# An antibody Fv against a Slackia helix-turn-helix regulator

This site on a helix-turn-helix transcriptional regulator from Slackia posed a problem of mixed charge. Glutamates lay close to arginines and lysine on short helices and their connecting loops, so a charged group approaching one partner could also meet a like charge. All structures and binding effects described here were computed, and none was tested by experiment.

Target sequence: MLTTYQTSCERWNMSEIADKIRERRKNLGLSQEGLAERLHVSRQTISSWENGKSAIKLENAKPLSDELKIPLDEF

Starting Fv: VH: QVQLVQSGAEVKKPGASVKVSCKASGYTFTTGSIHWVRQAPGQGLEWMGNILVGNGNTNYAEKFKNRVTMTRDTSISTAYMELSRLRSDDTAVYYCARLNSARKLDYWGQGTLVTVSS VL: DIVMTQSPLSLPVTPGEPASISCRSSQNLLDDDGNTYLEWYLQKPGQSPQLLIYKVSNRFSGVPDRFSGSGSGTDFTLKISRVEAEDVGVYYCFQNYDQPKTFGQGTKVEIK

Binder residues are marked HC (heavy chain) or LC (light chain), and unmarked residue numbers belong to the target. Numbering runs sequentially along each chain. Each trial was compared with the parent, the best design up to that point.

## Trial 1: LC Lys101 to Glu

Replacing LC Lys101 with Glu in CDR-L3 was predicted to impair binding severely. The lysine had formed salt bridges with target Glu33 and Glu37. No reliable pose emerged for the variant, plausibly because it put a negative charge against both carboxylates.

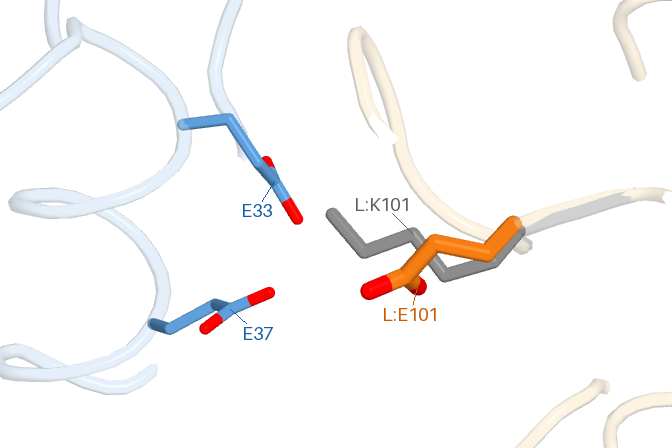
LC Lys101 to Glu is overlaid on the parent's pose near Glu33 and Glu37, with the old side chain gray, the new one orange and target residues blue. The close-ups each come from a single predicted structure, whose polar contacts are dashed; some don't hold up in repeat predictions, and the text doesn't count them.

## Trial 2: LC Tyr37 to Gln

LC Tyr37 to Gln, in CDR-L1, ranked higher and became the parent. The ring had rested against target Ser31, which the smaller glutamine only grazed. LC Asp31 lost its bonds to Arg25 and Gln32, while HC Asn50 and HC Asn59 gained hydrogen bonds to Glu37. Removing the ring may have let the Fv settle differently.

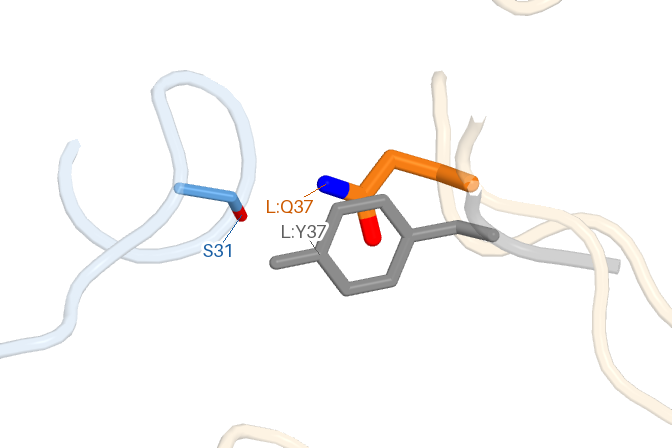
LC Tyr37 to Gln is shown beside target Ser31.

## Trial 3: HC Leu99 to Val, LC Asp31 to Ser

With HC Leu99 to Val and LC Asp31 to Ser, the Fv was far less likely to bind, by the model, and could not be placed reliably. The CDR-H3 leucine had only brushed Glu37, and the CDR-L1 aspartate Ser31 and Gln32. Such faint contacts did not explain the loss.

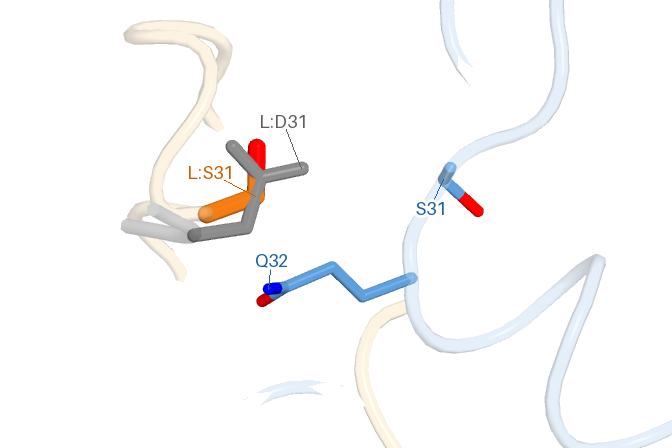
LC Asp31 to Ser is overlaid on the parent's pose near target Ser31 and Gln32.

## Trial 4: HC Ser101 to Asp

HC Ser101 to Asp, in CDR-H3, was predicted to be damaging. The serine had scarcely reached Gly29, whereas the aspartate formed a salt bridge with Arg38. The contacts left this decline unexplained, but an added ion pair was evidently no guarantee of improvement.

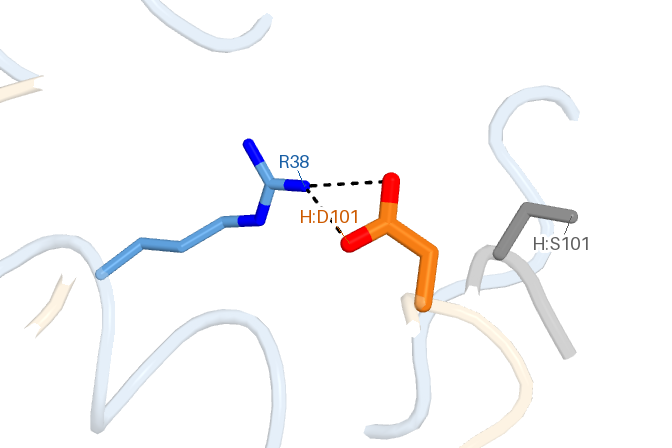
HC Ser101 to Asp is shown with target Arg38.

## Trial 5: HC Ser101 to Asp, LC Tyr97 to Phe, LC Gln99 to Arg

Combining HC Ser101 to Asp, LC Tyr97 to Phe and LC Gln99 to Arg was predicted to improve binding, and all three were carried forward. In CDR-L3, LC Gln99 had hydrogen-bonded to Glu33. The longer, cationic arginine made a salt bridge there, lay against Glu37 and bonded to the Val41 backbone. LC Phe97 stayed against Arg43 without the tyrosine's hydrogen bond, and HC Asp101 merely skimmed Gly29. Since the aspartate alone had ranked lower, the light-chain pair probably supplied the gain.

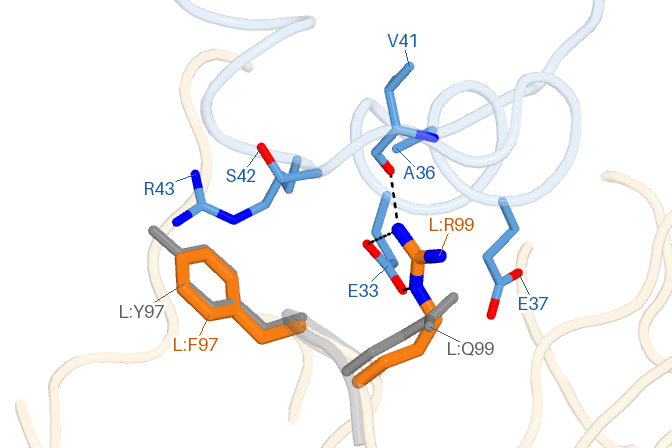
LC Gln99 to Arg and LC Tyr97 to Phe are shown with target Glu33, Glu37, Val41 and Arg43.

## Trial 6: HC Leu52 to Phe, LC Asp98 to Glu

HC Leu52 to Phe with LC Asp98 to Glu was predicted to be advantageous and gave the next parent. In CDR-H2, leucine had contacted Glu37 and Arg38, while phenylalanine lay against Arg38 only. LC Asp98 had paired with Arg43 but sat near the like charge of Glu33. The longer glutamate hydrogen-bonded to Gln44 instead. Relief of that repulsion may have helped, though neither replacement was tested alone.

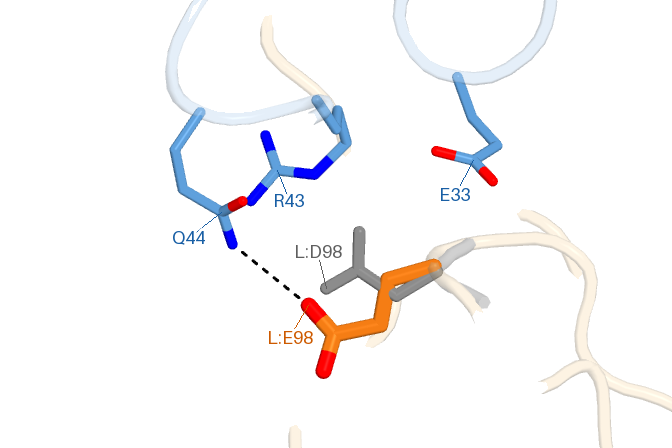
LC Asp98 to Glu is shown with target Glu33, Arg43 and Gln44.

## Trial 7: HC Ala102 to Pro, LC Leu30 to Gln

The variant carrying HC Ala102 to Pro and LC Leu30 to Gln ranked higher, and both were kept. The alanine had just reached Gly29, and neither new residue contacted the target consistently. Nearby, HC Arg103 gained contact with Glu33 and LC Asp32 a backbone hydrogen bond to Gln32, while LC Asp33 left Lys26. The benefit was probably indirect, perhaps through proline stiffening CDR-H3.

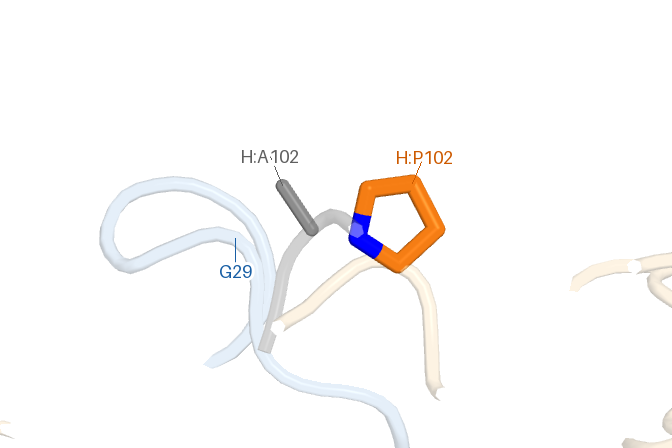
HC Ala102 to Pro is shown near target Gly29.

## Trial 8: LC Asp33 to Trp

LC Asp33 to Trp, in CDR-L1, was predicted to impair binding greatly. The aspartate's salt bridge with Arg25 gave way to an indole spread across Lys26, Gly29, Leu30 and Ser31, with a hydrogen bond to the Leu30 backbone. LC Asp32 took over Arg25, but HC Asn50 lost its bond to Glu37 and HC Arg103 left Ser31 and Glu33. Bulk at this edge apparently disturbed the central contacts.

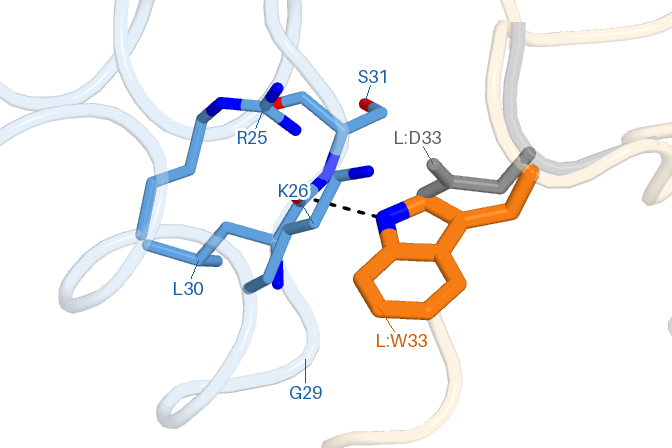
LC Asp33 to Trp is shown with target Arg25, Lys26, Gly29, Leu30 and Ser31, with the parent overlaid on the new pose.

## Trial 9: HC Phe52 to Ile

HC Phe52 to Ile was predicted to be tolerated, leaving the parent in place. Isoleucine kept the contact with Arg38 and added Glu37, and the HC Thr31 backbone gained a hydrogen bond to Arg38. An aromatic ring therefore seemed unnecessary here.

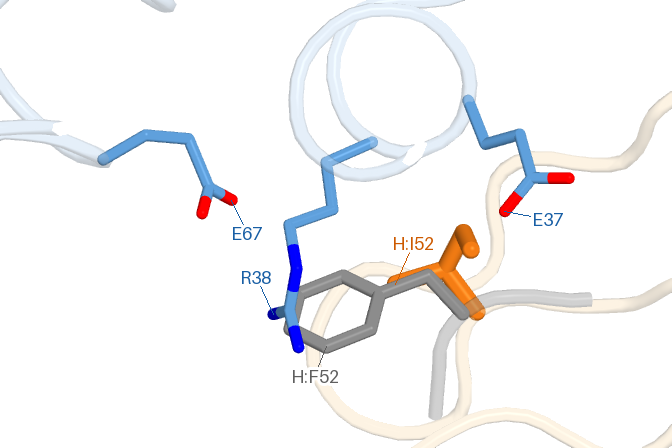
HC Phe52 to Ile is shown with target Glu37, Arg38 and Glu67.

## Trial 10: HC Phe52 to Tyr, LC Asn96 to Glu, LC Phe97 to Tyr

Together, HC Phe52 to Tyr, LC Asn96 to Glu and LC Phe97 to Tyr ranked about level with the parent and were not adopted. HC Tyr52 added a hydrogen bond to Arg38, and LC Tyr97 one to Arg43. LC position 96 remained at the fringe of Glu33. Lost hydrogen bonds, from HC Asn55 to Glu67 and from the LC Asp32 backbone to Gln32, may have offset the gains.

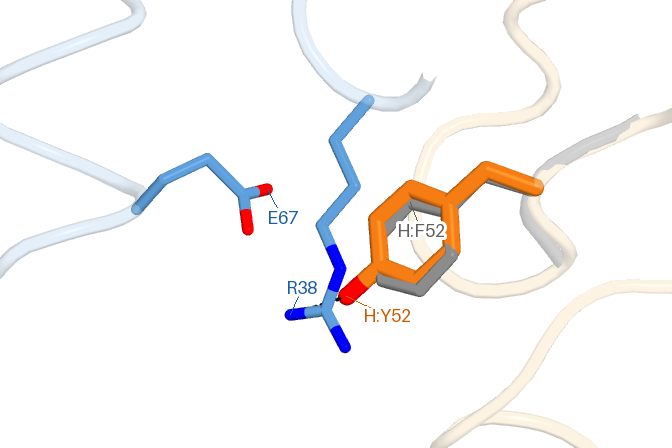
HC Phe52 to Tyr is shown with target Arg38 and Glu67.

## Trial 11: HC Asn55 to Thr, LC Lys101 to Pro

HC Asn55 to Thr plus LC Lys101 to Pro made binding less likely, by the model. The CDR-H2 asparagine had hydrogen-bonded to Glu67 and the Arg38 backbone, and the shorter threonine kept neither bond. Proline gave up both of the lysine's salt bridges. Either loss could have outweighed a new ion pair between LC Glu98 and Arg43.

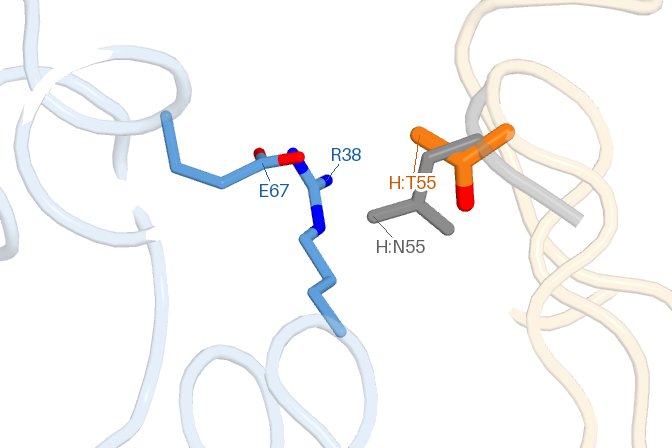
HC Asn55 to Thr is shown with target Arg38 and Glu67.

## Trial 12: HC Asn59 to His, LC Asp32 to His, LC Glu98 to Lys

The combination of HC Asn59 to His, LC Asp32 to His and LC Glu98 to Lys ranked far lower, with no dependable pose. In the parent, HC Asn59 bonded to His40 and the Glu37 backbone, LC Asp32 to Gln32, Ser47 and Asn51, and LC Glu98 to Gln44. Bulkier rings and a reversed charge could each have disrupted these hydrogen bonds.

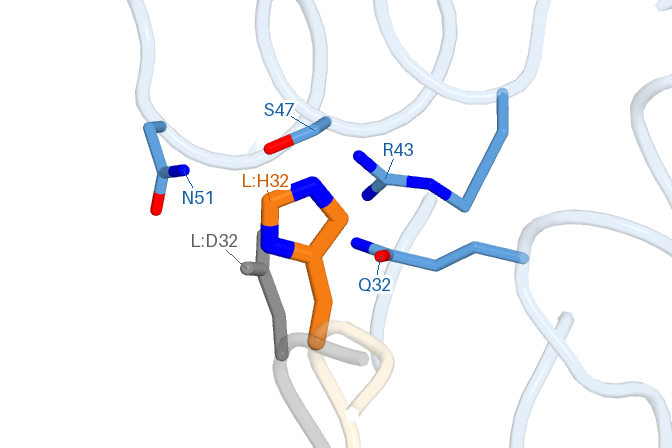
LC Asp32 to His is overlaid on the parent's pose near target Gln32, Arg43, Ser47 and Asn51.

## Trial 13: HC Asn59 to Gly, LC Glu98 to Leu

HC Asn59 to Gly with LC Glu98 to Leu was predicted to be highly damaging, and its placement was uncertain. Neither new residue had a polar side chain to maintain the bonds to Glu37, His40 or Gln44. Which loss mattered more remained unresolved.

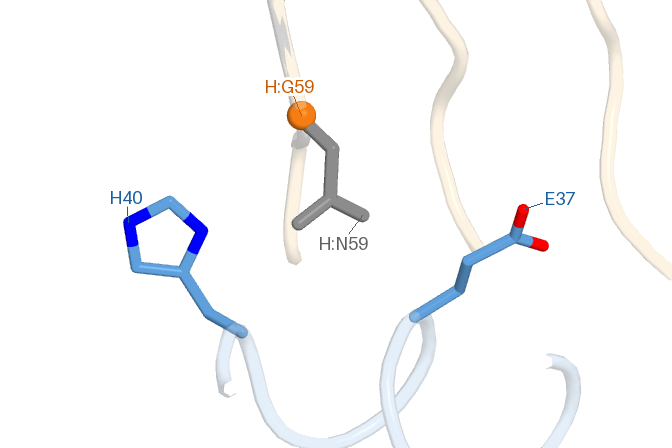
HC Asn59 to Gly is overlaid on the parent's pose near target Glu37 and His40.

## Trial 14: HC Ser33 to Ala, HC Asn55 to Thr, HC Arg103 to Ile

Three replacements, HC Ser33 to Ala, HC Asn55 to Thr and HC Arg103 to Ile, were jointly predicted to impair binding. HC position 33 made no lasting contact in either form, and threonine again lost the asparagine's bonds. The CDR-H3 arginine had lain across Ser31 and Glu33 and paired with Glu37, while isoleucine met only Gly34. A new salt bridge from HC Asp101 to Arg38 apparently failed to compensate.

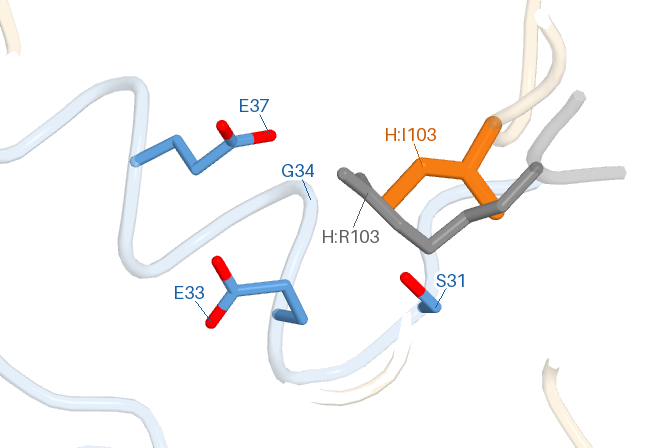
HC Arg103 to Ile is shown with target Ser31, Glu33, Gly34 and Glu37.

## Trial 15: LC Arg99 to Asn, LC Lys101 to Asn

After LC Arg99 to Asn and LC Lys101 to Asn, the model rated binding much less likely and found no convincing pose. Both original residues had paired with Glu33, and the lysine with Glu37 too. Short, neutral amides presumably lacked the reach and charge for this acidic patch.

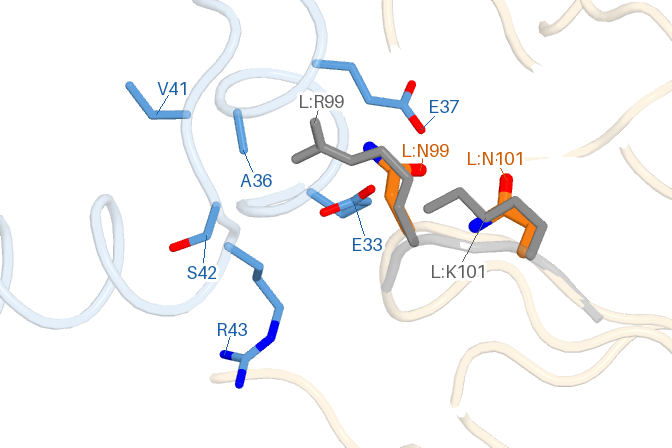
LC Arg99 to Asn and LC Lys101 to Asn are overlaid on the parent's pose near target Glu33, Glu37 and Val41.

## Trial 16: HC Asn55 to Glu, HC Asp101 to Gln

HC Asn55 to Glu with HC Asp101 to Gln ranked lower. Glutamate exchanged the asparagine's hydrogen bonds for a like charge beside Glu67, a plausible penalty. Glutamine also loosened the aspartate's contact with Gly29 and Leu30, and HC Asn50 lost its bond to Glu37.

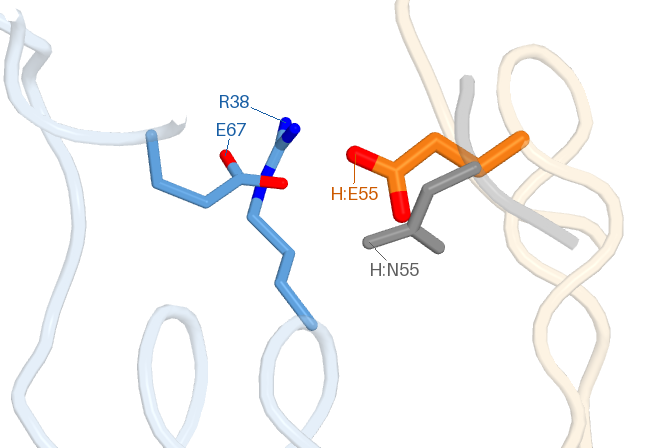
HC Asn55 to Glu is shown with target Arg38 and Glu67.

## The resulting design and what the site favored

The best design came from trial 7. It ranked far above the start and had a confidently predicted interface. It carried HC Phe52, Asp101 and Pro102, and LC Gln30, Gln37, Phe97, Glu98 and Arg99.

Final Fv: VH: QVQLVQSGAEVKKPGASVKVSCKASGYTFTTGSIHWVRQAPGQGLEWMGNIFVGNGNTNYAEKFKNRVTMTRDTSISTAYMELSRLRSDDTAVYYCARLNDPRKLDYWGQGTLVTVSS VL: DIVMTQSPLSLPVTPGEPASISCRSSQNLQDDDGNTQLEWYLQKPGQSPQLLIYKVSNRFSGVPDRFSGSGSGTDFTLKISRVEAEDVGVYYCFQNFERPKTFGQGTKVEIK

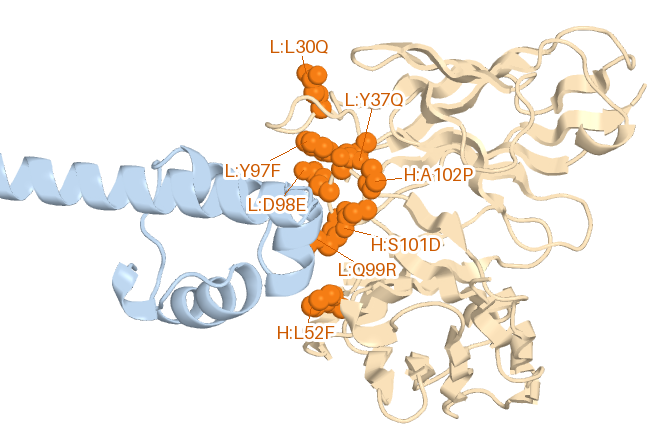
The final complex is shown with the target pale blue, the binder pale orange and side chains that differ from the start as orange spheres.

The predictions favored long, positive side chains at LC 99, LC 101 and HC 103, facing target Glu33 and Glu37. Around them, they favored polar partners: asparagines at HC 50, 55 and 59 for Glu37, Arg38, His40 and Glu67, LC Asp32 for Gln32, Ser47 and Asn51, LC Asp33 for Arg25, and LC Glu98 for Gln44. Much of this evidence came from combined replacements. HC 52 accepted an aliphatic or aromatic group against Arg38, LC 97 kept a ring against Arg43, and LC 37 did better with glutamine than tyrosine.

The predictions argued against removing the central positive charges, placing acids at LC 101 or HC 55, and putting a bulky ring at LC 33. Extra contacts gave no predicted benefit when established ones were lost alongside them.